# Substitutions in a minibinder against a DjlA domain protein

The target is a co-chaperone DjlA N-terminal domain-containing protein from Bacteroidota.

Target sequence: MSSFSHIFDSGEQARQKGHFRNLVMLARVDGKVSLAENQLLKRIATKLSLTDEQVAEICENPDDYPFIPPVTREERYERFIQLIQLLGVDGNMDENETKLVRRLGIELGFTPERIDEKFPIILEHLRKGMNREEVIRIVI

Starting binder sequence: DEEEEEEYRMRFLIQKVFSLLSIIDQLEKILEDDDDDAVEVIEKLIKWLRPVIRELFRIMAQQ

Co-folded model of the target and the binder:
Amino acid sequence: MSSFSHIFDSGEQARQKGHFRNLVMLARVDGKVSLAENQLLKRIATKLSLTDEQVAEICENPDDYPFIPPVTREERYERFIQLIQLLGVDGNMDENETKLVRRLGIELGFTPERIDEKFPIILEHLRKGMNREEVIRIVI
Amino acid sequence: DEEEEEEYRMRFLIQKVFSLLSIIDQLEKILEDDDDDAVEVIEKLIKWLRPVIRELFRIMAQQ
């Protein structure tokens, strides 16, 4: 526990800090990520309402800011739909990739039955050009 | 054993994928707020993040 204010973070603040922490760690893994320089990270932190002190704290103490998975049904659907949108809209998922999407859905908190029901519906509507908010309203 | 270590690594990678997707979602919301100074930079970051996530997914699917 690195700062007093950290222990009183709301659930959303803690999740946003974990997301920012992972962005920082990703930006520092490969020198080919020069587009994610400190200036960009500072702008992102500002949009997430993180102060310079909070950013420095996250960078120096990443283990204090773990990833926190989505907790609401809407958040779970948003992430699942986003995943399918990124990976499946072009229609080229093989069997192993399909199995991995199922595994990712289980990690989000869906049952296998719910995944099998919703996945083809989600993919169909995304391929028709619907955005994520529209698809959520159909499948939630 | 080796299978248990692979499963632990897979769960770690899964959490990274979801975190990166959430970051893209937040960046897209920033673009909706119309911050002219940041638009090009944010668009480049999103363009970079999407293939990174796809490559992570491909690596994970081969496990």

All structures and effects on binding described here are computed predictions, not laboratory measurements.

## Phe18 to Met and Ala38 to Leu

Changing binder Phe18 to Met and Ala38 to Leu is predicted to hurt binding severely. Phe18, on the first helix, rests against target Phe67, Leu104 and Leu108, while Ala38 has no steady partner. The candidate cannot be placed reliably, so its contacts are unknown. Losing an aromatic ring from a hydrophobic patch is a plausible cause, although neither substitution is tested alone.

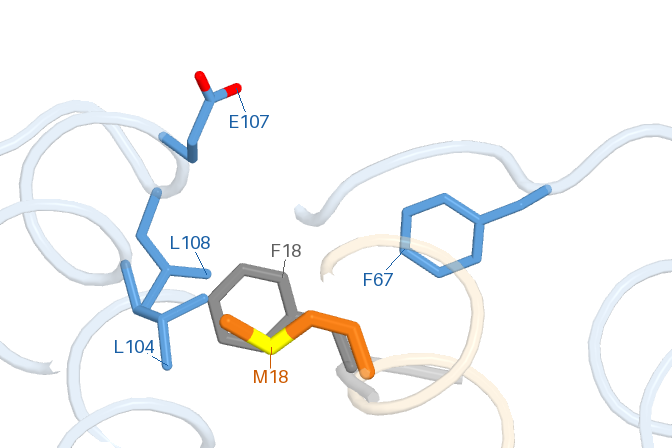
Phe18 to Met, overlaid on the earlier pose, with the old side chain gray, the new one orange, and target Phe67, Leu104, Glu107 and Leu108 blue. Here and below, any dashes link polar atoms that lie close in one sampled model; a bond that most other predictions lack is treated as absent in the text.

## Leu45 to Glu

With Leu45 changed to Glu, predicted affinity for the target decreases. On the binder's second helix, leucine lies against target Leu40 and Ile44. No trustworthy pose emerges for the glutamate candidate, but burying a charge among these nonpolar side chains would probably be costly. The starting design remains the running best.

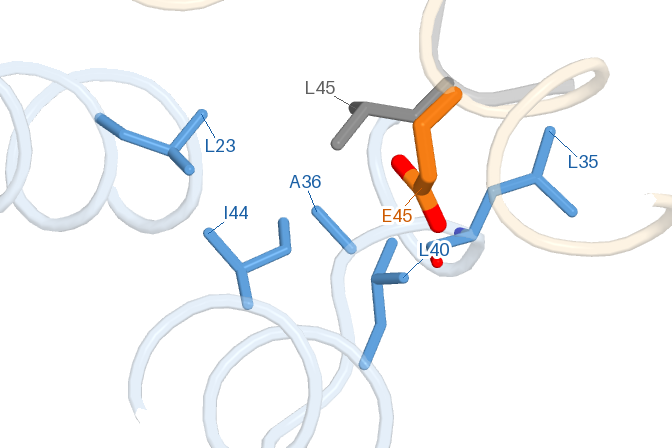
Leu45 to Glu, overlaid on the earlier pose, near target Leu23, Leu40 and Ile44.

## Met10 to Phe

Set against the running best, the Met10 to Phe candidate has far better predicted binding. Methionine only grazes target Leu100 and Arg103, whereas phenylalanine settles against Arg103. A flat, rigid ring may suit the arginine better than a flexible chain does. Among other shifts, binder Phe18 gains contact with target Glu107 and binder Ile14 leaves Arg103. Phe10 is carried forward.

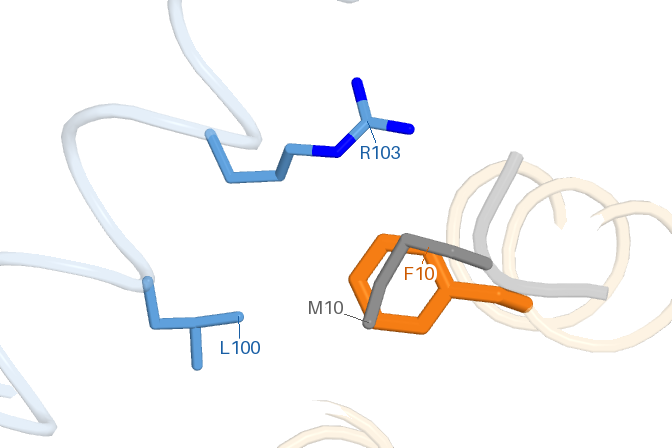
Met10 to Phe beside target Leu100 and Arg103.

## Leu13 to Tyr

Assuming the binder acquires Leu13 to Tyr, the complex is expected to be about as stable as before. Neither side chain makes lasting contact with the target, so the larger ring apparently has nothing to engage. Leu13 stays.

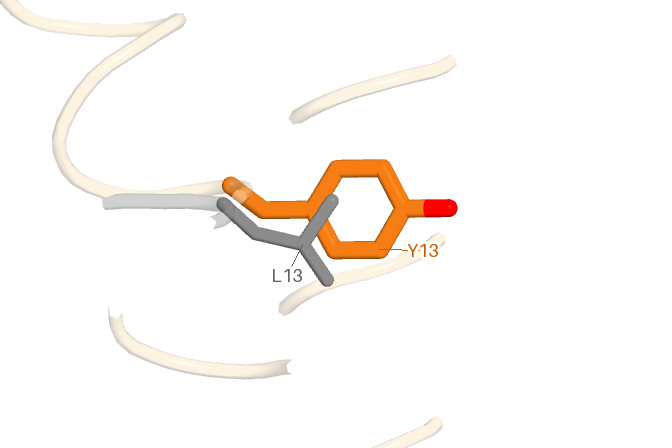
Leu13 to Tyr, with no target residue near enough to draw.

## Ile23 to Tyr

The verdict on Ile23 to Tyr is that it binds far worse in the prediction. Isoleucine fits among target His19, Leu23 and Leu48, and tyrosine keeps only Leu23. Binder Phe18 also loses target Phe67, and binder Leu45 loses target Ile44. Losses on both helices suggest that the bulky ring disturbs how the whole binder sits.

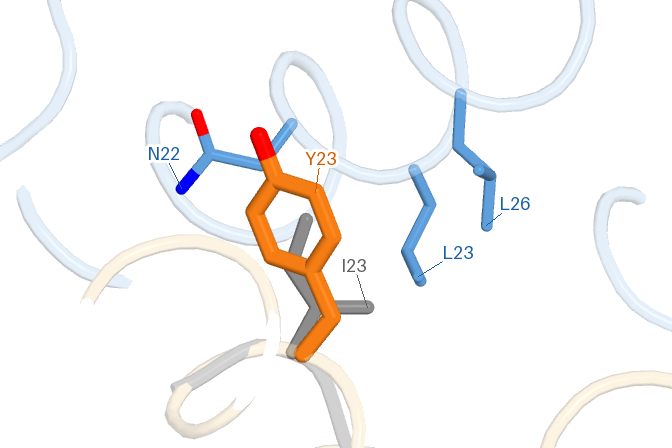
Ile23 to Tyr, with the old binder overlaid on the new pose, near target Asn22, Leu23 and Leu26.

## Gln63 to Leu

The Gln63 to Leu substitution is predicted to be neutral for binding. This is the binder's last residue, and neither version holds a contact with the target. Added hydrophobicity presumably offers little without a surface to cover, and Gln63 stays.

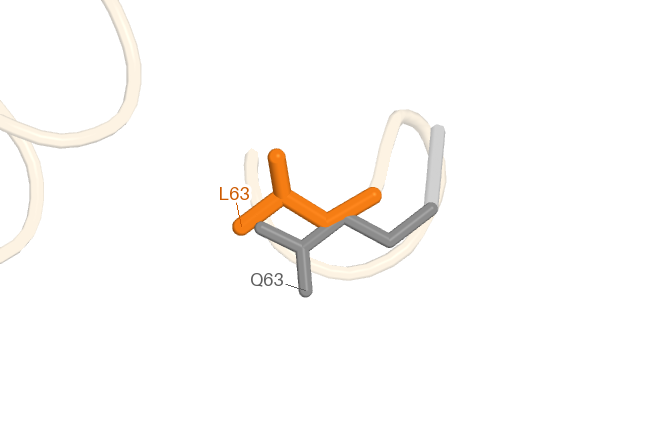
Gln63 to Leu, with no target residue close enough to show.

## Phe12 to Ile and Ala61 to Lys

With Phe12 to Ile and Ala61 to Lys together, computed affinity increases. Position 12 has no steady partner before or after, and Lys61 merely brushes target Asn96, where alanine had no lasting contact. Elsewhere, binder Lys16 gains target Asn22 and binder Phe57 gains target Leu87, while binder Ile53 loses target Leu100. These shifts do not clearly explain the improvement. Both substitutions join the running best.

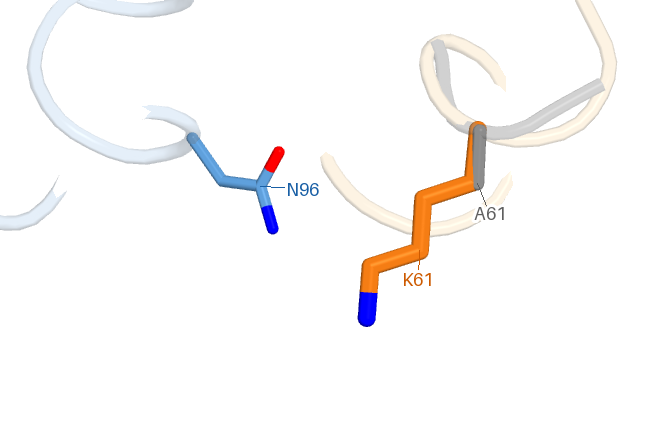
Ala61 to Lys beside target Asn96.

## Ser22 to Ala and Trp48 to Glu

Compared with the running best, the candidate with Ser22 to Ala and Trp48 to Glu is predicted to bind worse. Tryptophan spans target Leu23, Ala27, Glu37, Leu40 and Leu41. Glutamate instead touches target Leu35 and hydrogen bonds to the Ala36 backbone. Binder Ala22 still lies against target His19 and Arg79 but lacks serine's hydrogen bond to His19. Losing the broad tryptophan surface seems the likelier cause.

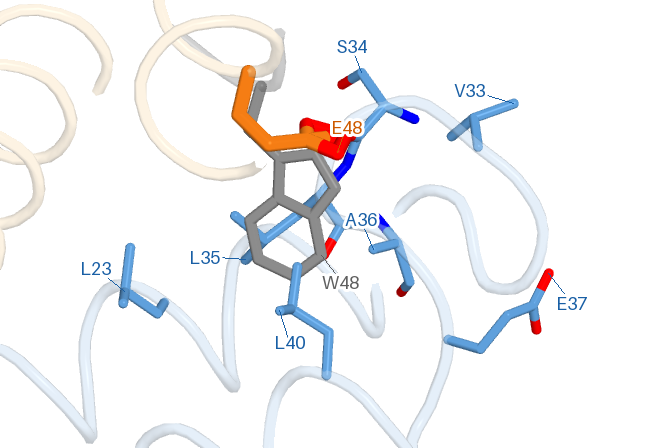
Trp48 to Glu among target Leu23, Leu35, Ala36, Glu37 and Leu40.

## Leu27 to Val and Glu28 to Arg

If the binder takes on Leu27 to Val and Glu28 to Arg, the modelled complex is less stable. Valine preserves leucine's contact with target Lys47. At position 28, however, a salt bridge to target Arg132 gives way to two neighboring positive charges. Repulsion is a reasonable explanation, though the smaller valine may contribute. Neither is kept.

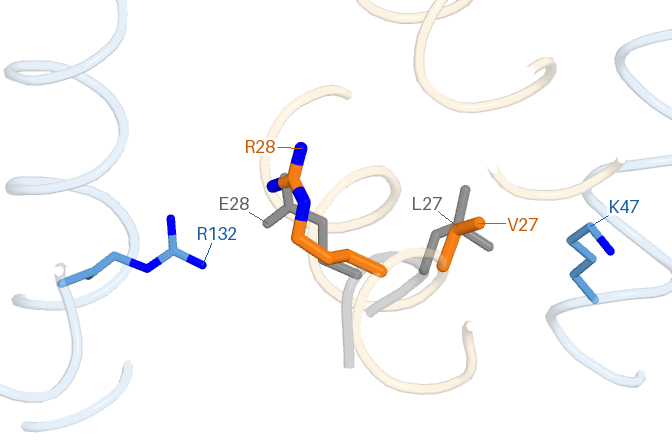
Leu27 to Val and Glu28 to Arg, with target Lys47 and Arg132.

## Lys16 to Gly and Ser22 to Ala

Here is how Lys16 to Gly with Ser22 to Ala fares: predicted binding is better. Lysine leans on target Asn22 and Leu26, which glycine hardly reaches. Ala22 again keeps its packing while giving up the hydrogen bond to target His19. Binder Arg9 now meets target Val29 and forms a salt bridge with Asp30, and binder Ile12 reaches target Met25, although binder Glu7 loses its bridge to target Arg103.

Removing the long lysine may let the helix settle more snugly, but its effect is not isolated. Both substitutions are carried forward.

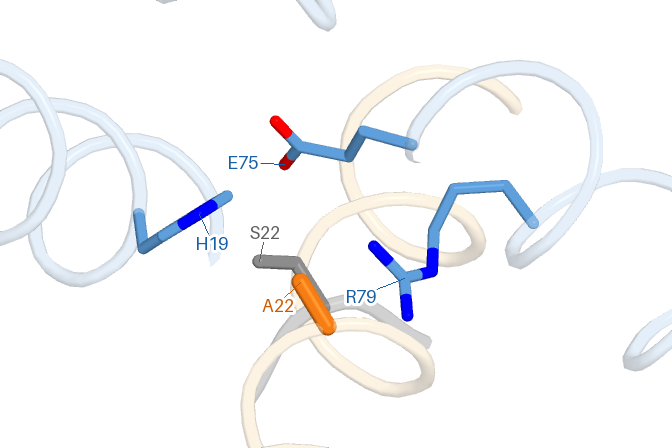
Ser22 to Ala near target His19, Glu75 and Arg79.

## Ser19 to Val and Lys44 to Arg

Changing Ser19 to Val and Lys44 to Arg hurts predicted binding. Serine hydrogen bonds to target His19 and Asn22. Valine touches both, along with Leu23 and Phe67, but its side chain cannot make those bonds. Binder Arg44, like lysine, rests on target Leu40 near the positive Arg43. The extra nonpolar contact probably fails to repay the lost hydrogen bonds.

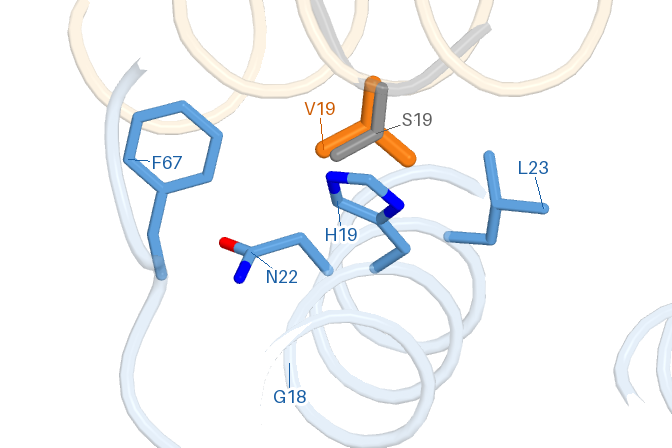
Ser19 to Val among target His19, Asn22, Leu23 and Phe67.

## Leu13 to Ile and Gln26 to Glu

Given Leu13 to Ile and Gln26 to Glu, affinity is expected to stay put. Either residue at position 13 only skims target Leu26 and Val29. Glutamate retains glutamine's hydrogen bond to target Gln16, and its charge near target Glu12 brings no evident net penalty. The running best is unchanged.

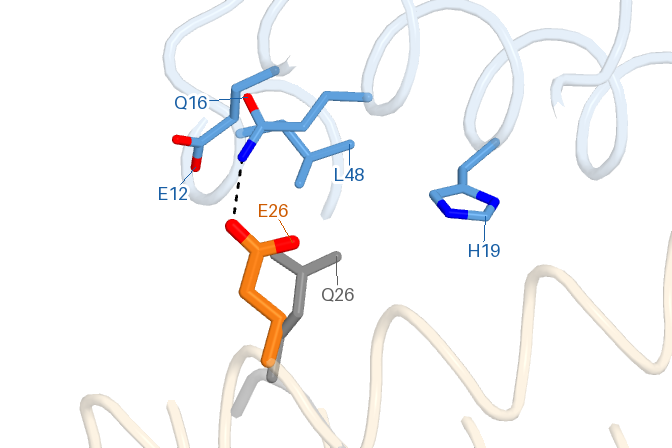
Gln26 to Glu near target Glu12, Gln16, His19 and Leu48.

## Leu27 to Phe and Asp35 to Asn

Weighed against the running best, the candidate with Leu27 to Phe and Asp35 to Asn has equivalent computed binding. Phenylalanine lies against target Lys47 just as leucine does, while the binder's loop residue 35 loses only a glancing contact with that lysine. Position 27 appears to tolerate a larger side chain, but neither substitution is adopted.

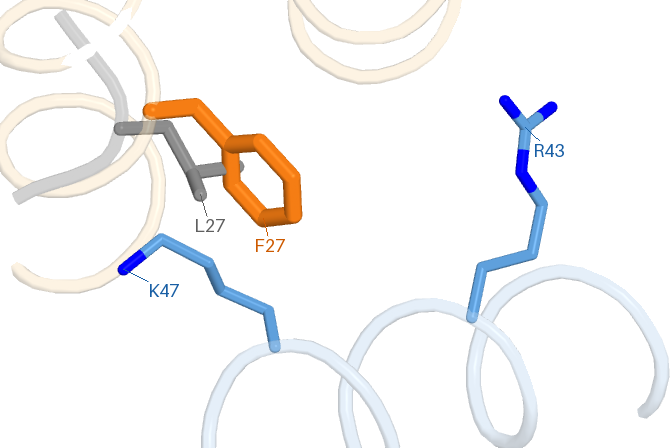
Leu27 to Phe beside target Arg43 and Lys47.

## Gln15 to Arg and Lys29 to Arg

Should the binder acquire Gln15 to Arg and Lys29 to Arg, the complex is predicted to be about equally stable. Arg15 trades a hydrogen bond to target Arg21 for a close approach of like charges, yet keeps the contact with target Phe67 and the backbone hydrogen bond with Asn22. Binder Arg29 preserves the salt bridge to target Glu78. These retained interactions may explain the tie, and the running best stands.

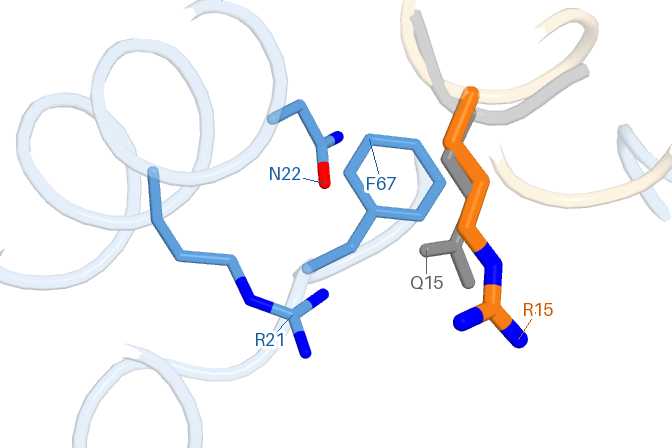
Gln15 to Arg with target Arg21, Asn22 and Phe67.

## Ser19 to Lys and Glu40 to Asp

For Ser19 to Lys with Glu40 to Asp, the upshot is far worse predicted binding. Lysine reaches the backbone of target Ile68 but forfeits serine's hydrogen bonds to target His19 and Asn22. Binder Asp40 keeps the salt bridge to target Arg43 while losing glutamate's packing there. Together with the valine candidate, this suggests that position 19 needs a small hydrogen bonding group, although both candidates carry a second substitution.

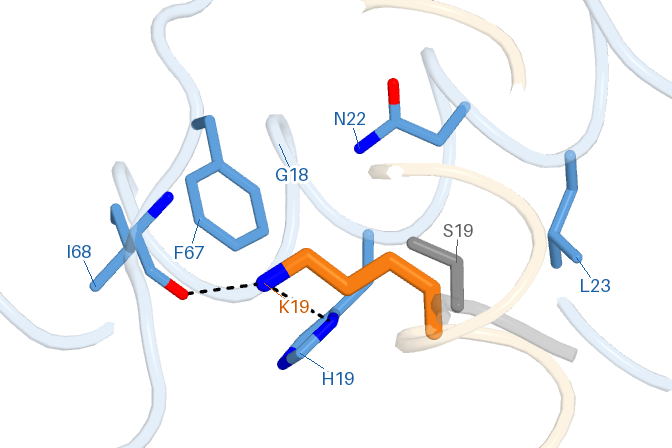
Ser19 to Lys among target His19, Asn22, Phe67 and Ile68.

## Ile12 to Tyr

The Ile12 to Tyr substitution weakens modelled binding. In the running best, isoleucine covers target Met25 and Val29. Tyrosine keeps Met25 and adds a hydrogen bond to target Arg21, but loses Val29, and binder Arg11 loses its salt bridge to target Glu107. A compact aliphatic group seems to fit better than a ring, consistent with the earlier gain when Phe12 is replaced as part of a pair.

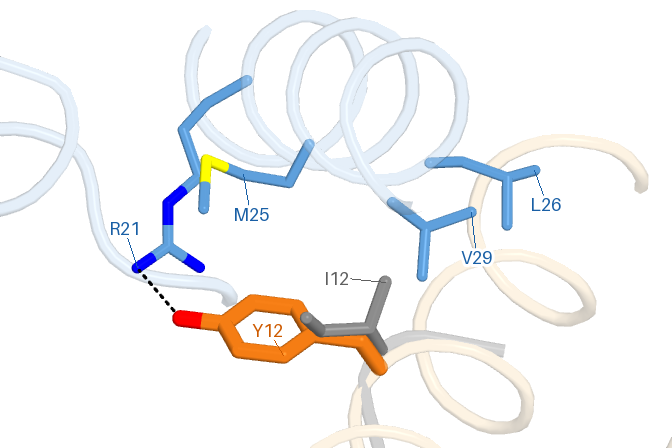
Ile12 to Tyr near target Arg21, Met25, Leu26 and Val29.

## Phe10 to Tyr

When Phe10 changes to Tyr, computed affinity holds roughly steady. Both rings rest against target Arg103, and the new hydroxyl adds a hydrogen bond to it. The ring probably supplies the benefit, since an exposed hydrogen bond must compete with water. Phe10 stays.

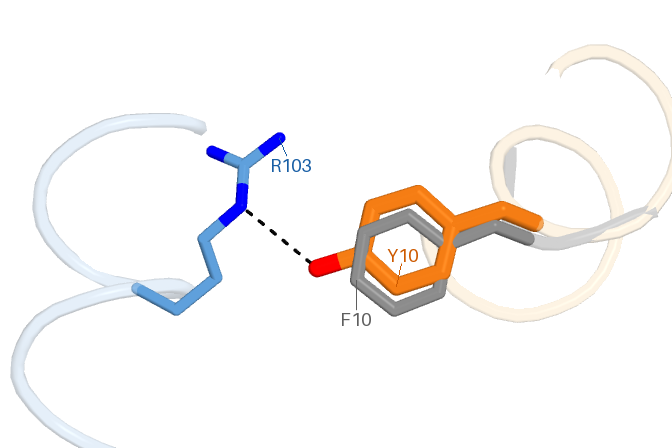
Phe10 to Tyr beside target Arg103.

## Gly16 to Arg and Asp25 to Tyr

Judged against the running best, the candidate with Gly16 to Arg and Asp25 to Tyr has worse predicted binding. Arg16 contacts target Asn22, Met25 and Leu26, but binder Arg9 and Ile12 lose the contacts they gained when glycine arrived. Binder Tyr25 touches target Glu78 and gives up aspartate's salt bridges to target Arg79 and Arg132. Either renewed bulk or lost charge pairing could be responsible.

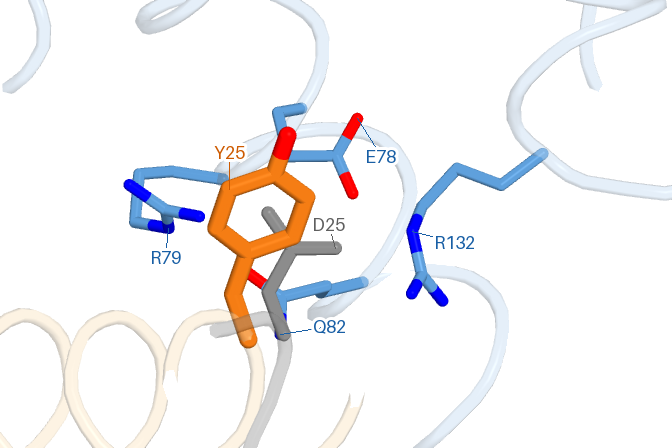
Asp25 to Tyr among target Glu78, Arg79, Gln82 and Arg132.

## The resulting design

The overall best carries Met10 to Phe, Phe12 to Ile, Lys16 to Gly, Ser22 to Ala and Ala61 to Lys. It is predicted to bind far better than the starting design, with a confidently modelled interface.

Final binder sequence: DEEEEEEYRFRILIQGVFSLLAIIDQLEKILEDDDDDAVEVIEKLIKWLRPVIRELFRIMKQQ

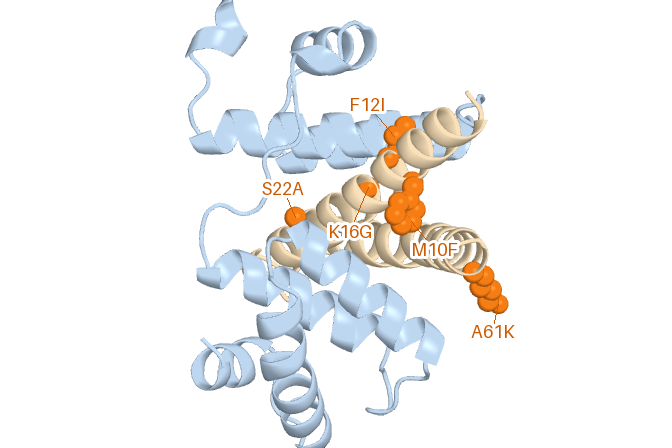
The final complex, with the target pale blue, the binder pale orange and the side chains that differ from the start as orange spheres.

## What this target wants from a binder

The predictions favor a hydrophobic face shared by both helices. Binder Phe18 covers target Phe67, Leu104 and Leu108, binder Ile23 meets target His19, Leu23 and Leu48, and binder Leu45 and Trp48 cover the region around target Leu40 and Ile44. An aromatic ring at binder position 10, against target Arg103, gives the clearest gain from a single substitution, and isoleucine is preferred to tyrosine at 12.

Paired substitutions, which are weaker evidence, favor small residues at binder positions 16 and 22, serine at 19 for target His19 and Asn22, and acidic residues at 25 and 28 facing the target's Arg79 and Arg132 patch. The changes tried at binder positions 13 and 63 make little difference.

The predictions argue against negative charge at binder position 45 and a bulky ring at 23. More tentatively, they discourage removing the rings at 18 and 48, enlarging 16 or 19, and giving up the acids at 25 and 28.